Client: What surface of the target does the binder cover?

Consultant: It covers an exposed strand near the N-terminus of a transposase IS200-like domain-containing protein from Paraclostridium, along with neighbouring loops.

Client: These are the sequences.

Target: MREKYRIDKKRISYLKYNYIFCPRYRRKIFENDEVKKRFYDVIKSEAELLNIKILSIYCGDDYCKLQVNALSDISPHDIIVKFKISSSKVLRSEFDHLNHLESLWTRASFVTTEDEIYDDVLNEYLELQKKRG

Starting minibinder, 93 residues: GKKKKKKKLALVLEISSSNPKISKLLDKLFKKAKKSLDKFFEKVEKQEGGGFTDDDKKELKDDFQSEVDEFFEEVKKNGLSVKDIDKYTLKVQ

Folding the sequences together gives this model.
Amino acid sequence: MREKYRIDKKRISYLKYNYIFCPRYRRKIFENDEVKKRFYDVIKSEAELLNIKILSIYCGDDYCKLQVNALSDISPHDIIVKFKISSSKVLRSEFDHLNHLESLWTRASFVTTEDEIYDDVLNEYLELQKKRG
Amino acid sequence: GKKKKKKKLALVLEISSSNPKISKLLDKLFKKAKKSLDKFFEKVEKQEGGGFTDDDKKELKDDFQSEVDEFFEEVKKNGLSVKDIDKYTLKVQ
């Protein structure tokens, strides 16, 4: 049962969250491989600080799918807010073509405890984001 | 299309105490809970389709509840106070 659930001296938990989030205006920031590589590094570093295990991460040109195994200390909403803040700060500070943006990500995020996000769910969510900054 | 199955499970069992005698009893509780949870995942992995049924979740929750009830009885038997339990959460969804 490797990596199914988490246990320490005060709790047992199984809290697996799947997220979709995307840049404002569906900017294709991940077409730039240096941005994508730096983004992965930031997400991995933030996960370590939050004591969150990254189970999978995938970036298309204008979205990110992220699956985590979390503890009960932090809500699924607070998790994605922290990832958005840290990655926005780093990417906007380190890339000239991004440094004039006030924020990088849309305010909305998709989250589910389903074990996978299938393409039809992903495509439906991304279509809704076309109308959002 | 119902070809895709859903695996939805969110679970937390949390009990803590700063009283070292109660903390020792908690170690026993978490060992039993771990066994029940490992058994649950073994059963689900052997099931065709691999889903988490409502019956399976109910069985797991009942097992956890029974083990928690035993823990509280041991606390009383040892002359300890349940008021020294700092936090208690049991969710299986």

How do they fit together?

Consultant: The binder's first strand pairs with the target's, with backbone hydrogen bonds from binder Leu11, Leu13 and Ile15 to target Tyr14, Ile12 and Lys10, respectively. Its first helix lies over target Tyr5, Ile7 and Ile12. All structures and binding effects here come from computation, not measurement. Each variant is compared with the template, the best design so far.

Client: What happens with alanine 10 to glutamine, in the binder's first strand?

Consultant: It is expected to enhance affinity, and becomes the template. Alanine only grazes target Tyr14 and Leu15, whereas glutamine packs against Leu15 and Thr113 and hydrogen-bonds to the backbone of Lys16. Binder Lys8 also gains a hydrogen bond to target Thr113. The longer side chain probably helps by reaching a backbone partner that alanine cannot.

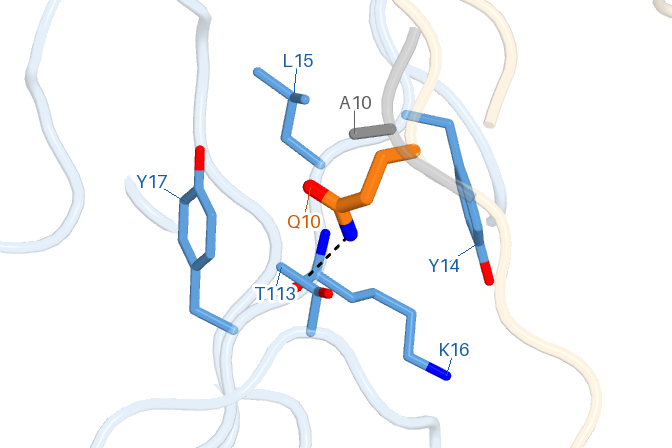
Alanine 10 to glutamine near target Leu15, Lys16 and Thr113, with the old side chain gray, the new one orange and target residues blue. The close-ups each come from a single predicted structure, whose polar contacts are dashed; the discussion ignores those that don't recur across predictions.

Client: And glutamine 10 to proline?

Consultant: That ranks far worse, with no reliable binding pose predicted. Proline cannot reproduce glutamine's hydrogen bond to target Lys16, and its ring probably distorts the pairing strand.

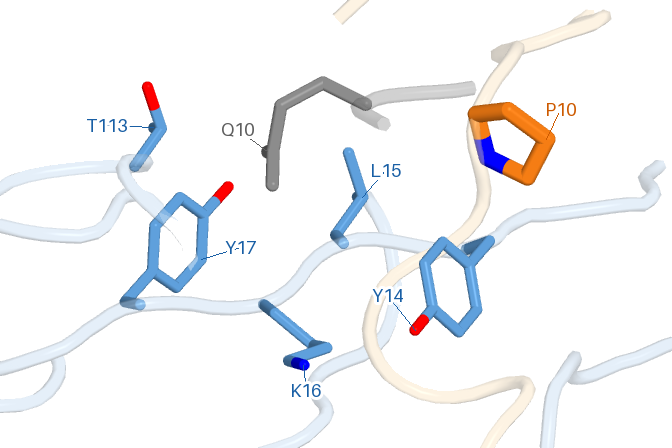
Glutamine 10 to proline, laid onto the template's pose near target Leu15, Lys16 and Thr113.

Client: What about alanine 33 to glycine, in the first helix?

Consultant: The ranking is essentially unchanged, so the template stays. Both residues only brush target Ile12, suggesting that the methyl group contributes little to the interface.

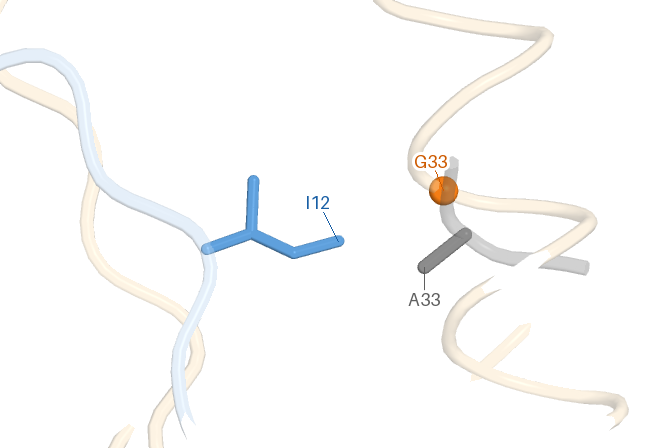
Alanine 33 to glycine beside target Ile12.

Client: In the same helix, how does phenylalanine 30 to tryptophan fare?

Consultant: It ranks about level and is not kept. Phenylalanine rests on target Lys10, Arg11 and Ile12. Tryptophan gives up Ile12, but packs on Lys9 and hydrogen-bonds to its backbone, while binder Glu14 gains a salt bridge with target Arg11. The gains and the loss may cancel.

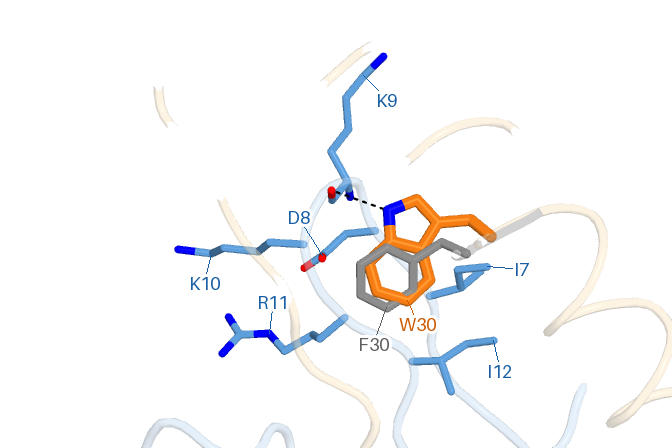
Phenylalanine 30 to tryptophan among target Lys9, Lys10, Arg11 and Ile12.

Client: Back on the strand, what does glutamine 10 to valine do?

Consultant: This substitution is expected to reduce affinity. Valine still touches target Thr113, but loses the Leu15 packing and the hydrogen bond to Lys16. Although valine generally suits strands, it seems to lack the reach and polar tip useful here.

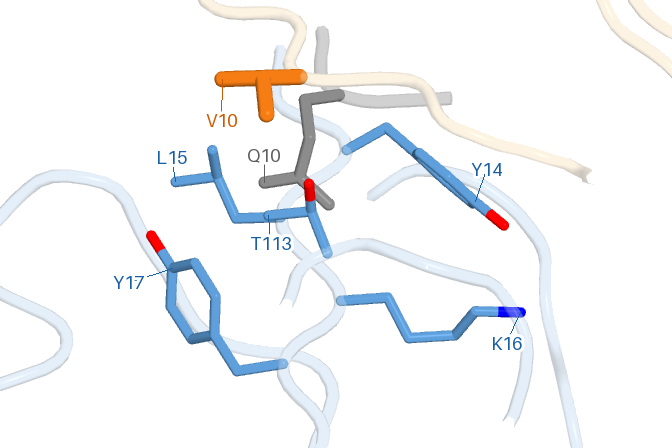
Glutamine 10 to valine near target Leu15, Lys16 and Thr113.

Client: Suppose we combine lysine 8 to arginine, in the N-terminal loop, with lysine 34 to tyrosine, in the helix?

Consultant: The pair ranks lower. Arg8 keeps the packing on target Thr113 and Glu114 but loses the hydrogen bond to Thr113. Tyr34 retains target Ile7 and adds Ile12. Extra packing does not ensure a better design, though the loss cannot be assigned to either substitution.

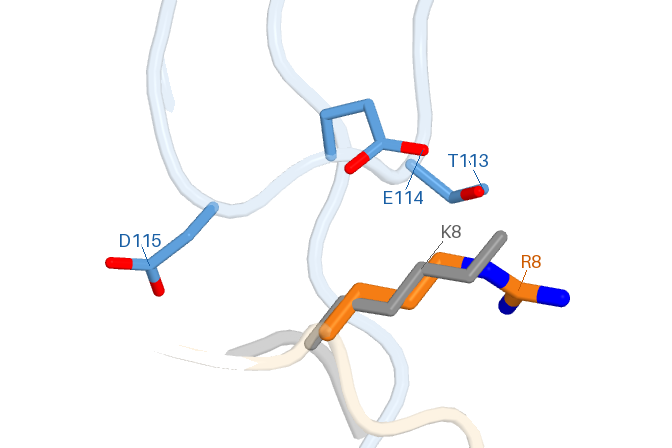
Lysine 8 to arginine beside target Thr113, Glu114 and Asp115.

Client: How about leucine 11 to methionine with valine 12 to leucine?

Consultant: Together they rank far lower, and the prediction finds no dependable pose. In the template, binder Leu11 pairs with the backbone of target Tyr14 and packs on Ile12 and Ser13, while Val12 meets target Leu15 and Ser72. Longer side chains may crowd this central stretch of strand, but either substitution could be responsible.

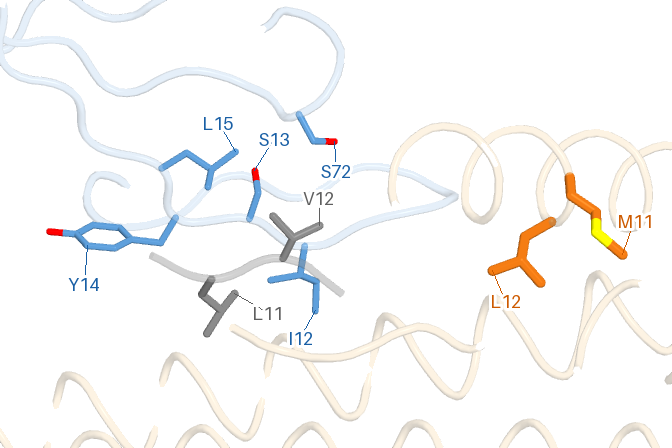
Leucine 11 to methionine and valine 12 to leucine, laid onto the template's pose near target Ile12 to Leu15 and Ser72.

Client: What follows from leucine 37 to glutamate, in the helix?

Consultant: It is expected to reduce affinity sharply, and no convincing pose emerges. Leucine packs against target Tyr5, with Ile12 nearby. A carboxylate would probably shed water in this nonpolar spot without finding a compensating partner.

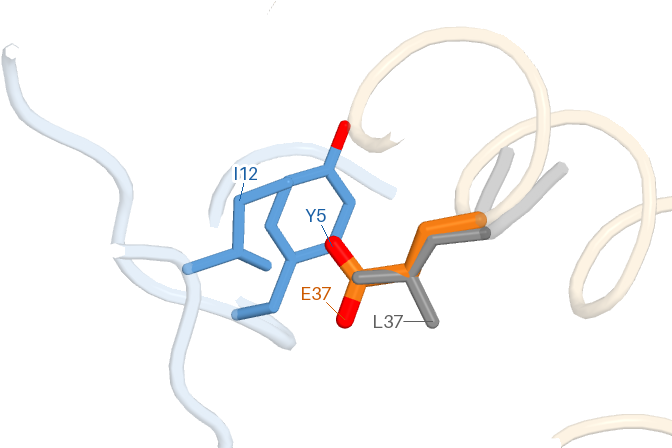
Leucine 37 to glutamate, laid onto the template's pose near target Tyr5 and Ile12.

Client: And glutamine 10 to valine together with lysine 34 to methionine?

Consultant: This variant ranks much worse. Val10 again keeps target Thr113 while losing Leu15 and Lys16, and Met34 touches target Ile7 as lysine does. Valine alone costs less, so methionine appears to add a penalty, which the contacts do not explain.

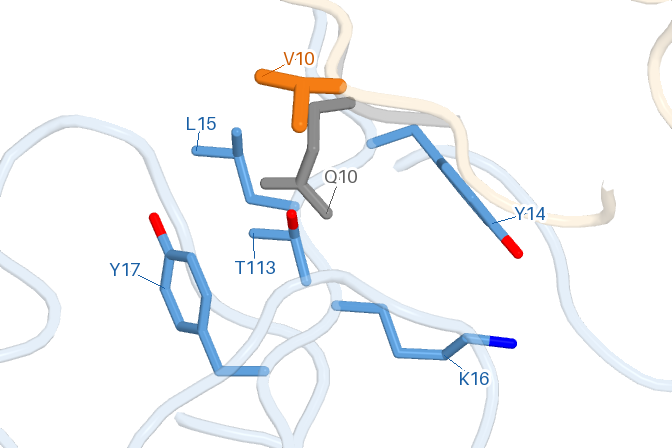
Glutamine 10 to valine near target Leu15, Lys16 and Thr113.

Client: Farther along the helix, what about glutamate 42 to methionine?

Consultant: The ranking hardly moves, and the template stands. Neither residue makes lasting contact with the target, so the added hydrophobic surface probably has nothing to settle against.

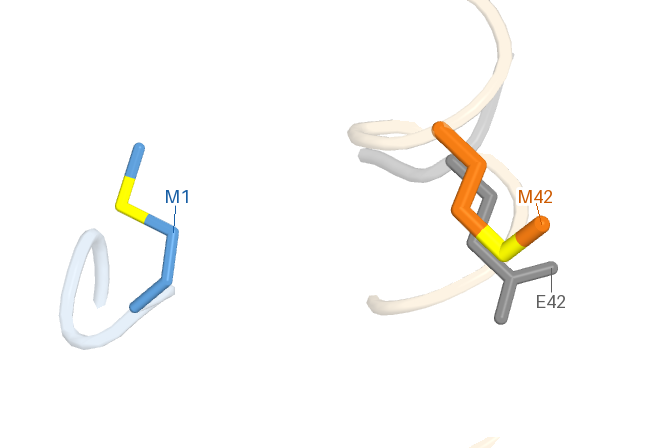
Glutamate 42 to methionine, shown with target Met1.

Client: Does lysine 91 to aspartate, in the second strand, matter?

Consultant: It ranks about the same and is not carried forward. Lysine only skims target Leu15, and aspartate has no steady partner. The position seems too peripheral for the charge reversal to count.

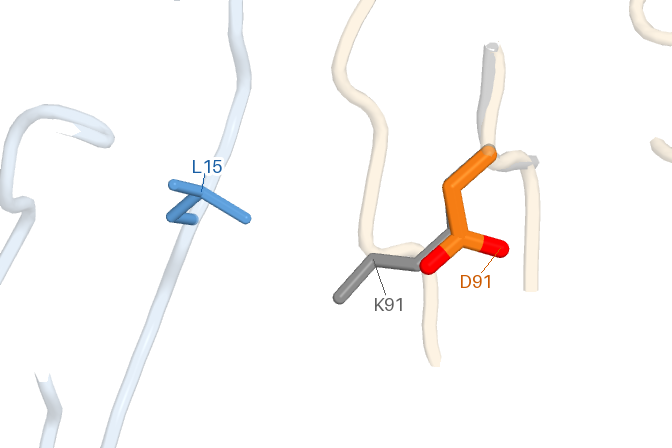
Lysine 91 to aspartate, shown with target Leu15.

Client: What about leucine 9 to isoleucine, just before the first strand, with phenylalanine 41 to tyrosine, in the helix?

Consultant: They rank far worse, leaving no trustworthy pose. Both original residues pack on target Tyr14, and Phe41 also meets target Lys4 and Tyr5. Altered branching or an added hydroxyl could upset the fit around Tyr14, but their effects cannot be separated.

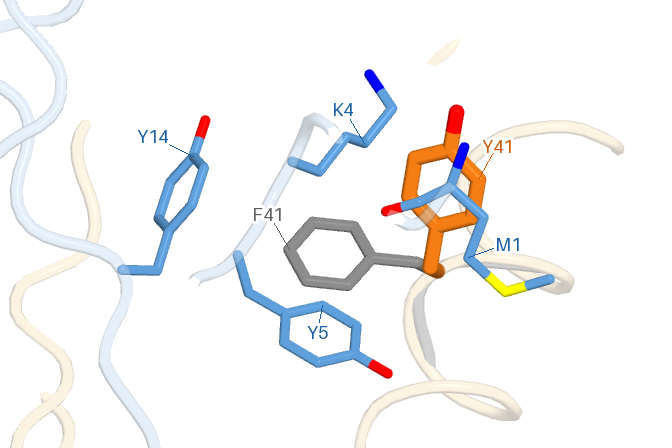
Phenylalanine 41 to tyrosine, laid onto the template's pose near target Lys4, Tyr5 and Tyr14.

Client: In the N-terminal loop, what does lysine 5 to arginine do?

Consultant: Arginine is expected to enhance affinity, and joins Gln10 in the template. Lysine has no stable contact, while Arg5 packs on target Tyr118 and forms a salt bridge with Asp120. Neighbouring binder Lys6 also settles against target Asp115. Since the charge is unchanged, the likely advantage is the broad, flat guanidinium group, which suits both aromatic and acidic partners.

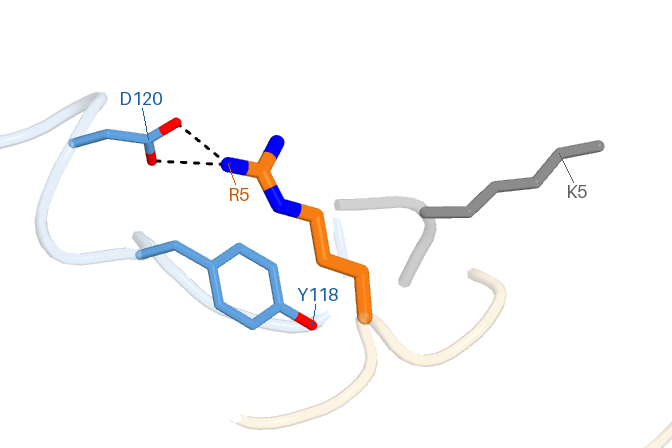
Lysine 5 to arginine near target Tyr118 and Asp120, with the old binder laid onto the new pose.

Client: How does lysine 34 to glutamate compare?

Consultant: It ranks lower. Glutamate keeps lysine's packing on target Tyr5 and Ile7 and even adds a hydrogen bond to Tyr5, although binder Glu14 loses one to target Ser72. The local contacts do not explain the drop, and every variant replacing Lys34 so far ranks below its template.

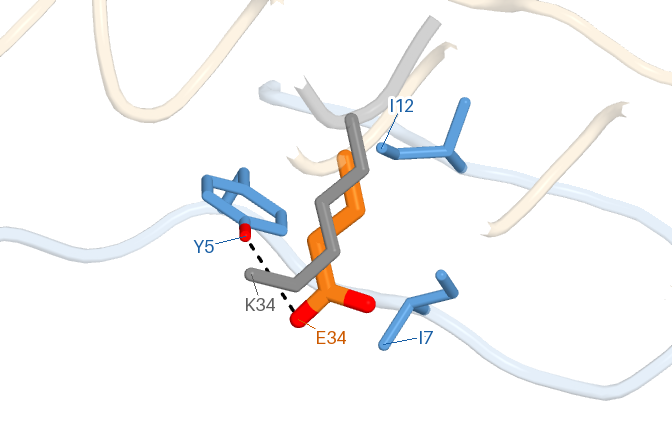
Lysine 34 to glutamate beside target Tyr5, Ile7 and Ile12.

Client: And leucine 37 to tyrosine?

Consultant: A large reduction in affinity is expected. Tyrosine touches target Tyr5 and Ile12, as leucine does in this template, but binder Phe41 loses its contact with Tyr5 and Leu13 its packing on Ile12. The bulky ring may be pushing its neighbours out of place.

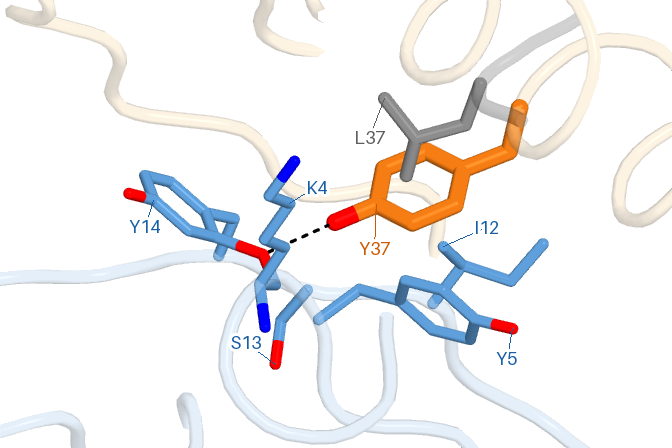
Leucine 37 to tyrosine near target Tyr5, Ile12 and Tyr14.

Client: What happens with arginine 5 to histidine plus aspartate 38 to glutamate, in the helix?

Consultant: The combination ranks worse. The shorter, mostly neutral His5 loses both target Tyr118 and Asp120, while Glu38 preserves aspartate's packing and hydrogen bond with target Tyr5. That points toward the loss of arginine, though neither substitution is tested alone.

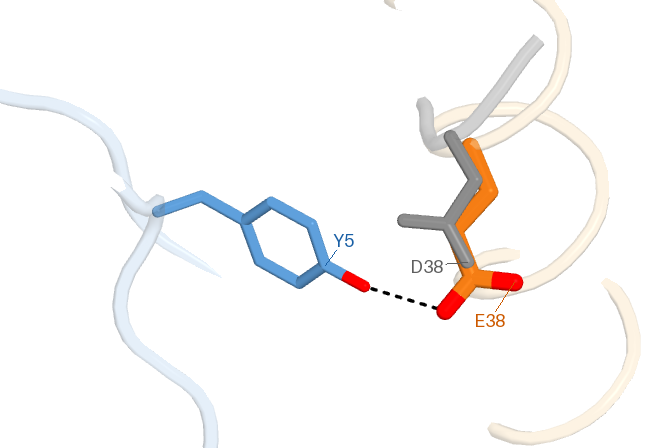
Aspartate 38 to glutamate beside target Tyr5.

Client: What about glutamine 10 to glutamate?

Consultant: It ranks far lower despite the similar shape. Glutamate keeps target Thr113 but loses Leu15 and the hydrogen bond to Lys16. Its carboxylate cannot donate a hydrogen bond as the amide can, and the charge may sit poorly near target Glu114 and Asp115.

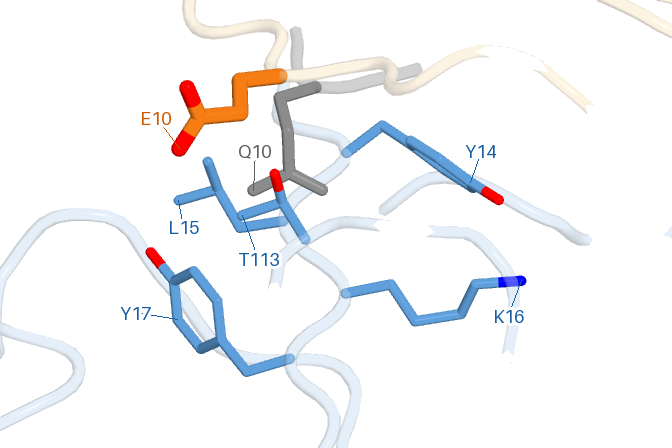
Glutamine 10 to glutamate near target Leu15, Lys16 and Thr113.

Client: And lysine 8 to proline with leucine 37 to valine?

Consultant: This pair ranks higher, and both substitutions enter the template. Pro8 keeps target Glu114 but gives up Thr113, hydrogen bond included. Val37 retains target Tyr5 and Ile12. Elsewhere, binder Leu11 gains packing on target Tyr14, though binder Glu14 comes close to the like-charged target Asp73. Proline may stiffen the loop and valine may fit more easily, but the contacts do not clearly explain the gain, and neither can be credited alone.

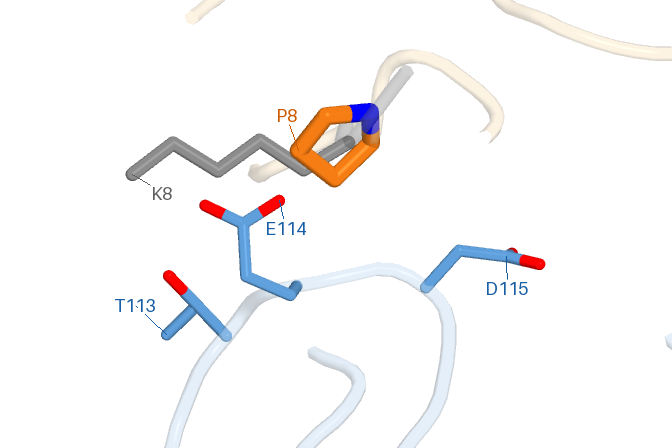
Lysine 8 to proline beside target Thr113, Glu114 and Asp115.

Client: Which design is best overall?

Consultant: That last variant, carrying Arg5, Pro8, Gln10 and Val37. It ranks far better than the starting design, and its interface is predicted with confidence.

Final sequence: GKKKRKKPLQLVLEISSSNPKISKLLDKLFKKAKKSVDKFFEKVEKQEGGGFTDDDKKELKDDFQSEVDEFFEEVKKNGLSVKDIDKYTLKVQ

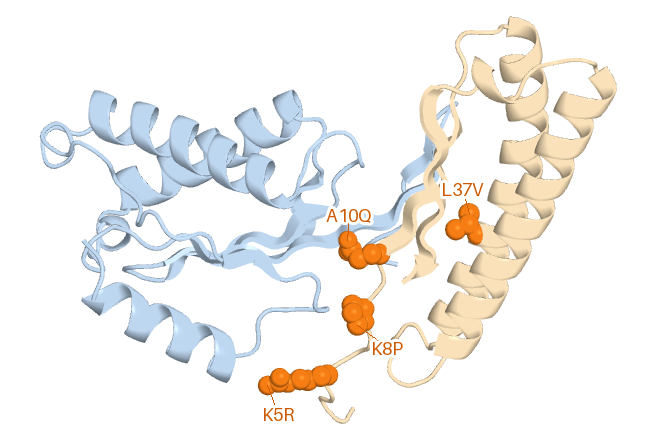
The whole final complex, with the target pale blue, the binder pale orange and side chains that differ from the start as orange spheres.

Client: So what does this target want from a binder?

Consultant: The predictions favor a strand that pairs through binder positions 11, 13 and 15, keeping Leu11 and Val12. Position 10 does best with glutamine, whose neutral amide reaches the backbone of target Lys16. Position 5 does best with arginine, against target Tyr118 and Asp120. Pro8 is favored in combination with Val37.

On the helix, they favor a modest aliphatic side chain at 37 against target Tyr5 and Ile12, lysine at 34, and a hydrogen-bonding acid at 38 facing Tyr5. Either phenylalanine or tryptophan serves at 30, while binder Leu9 and Phe41 are best left around target Tyr14. The substitutions at binder positions 33, 42 and 91 make little difference.

The predictions argue against proline, valine or glutamate at 10, against glutamate or tyrosine at 37, and against lengthening 11 and 12 together. Similar shape or an extra hydrogen bond is not enough by itself to raise predicted affinity.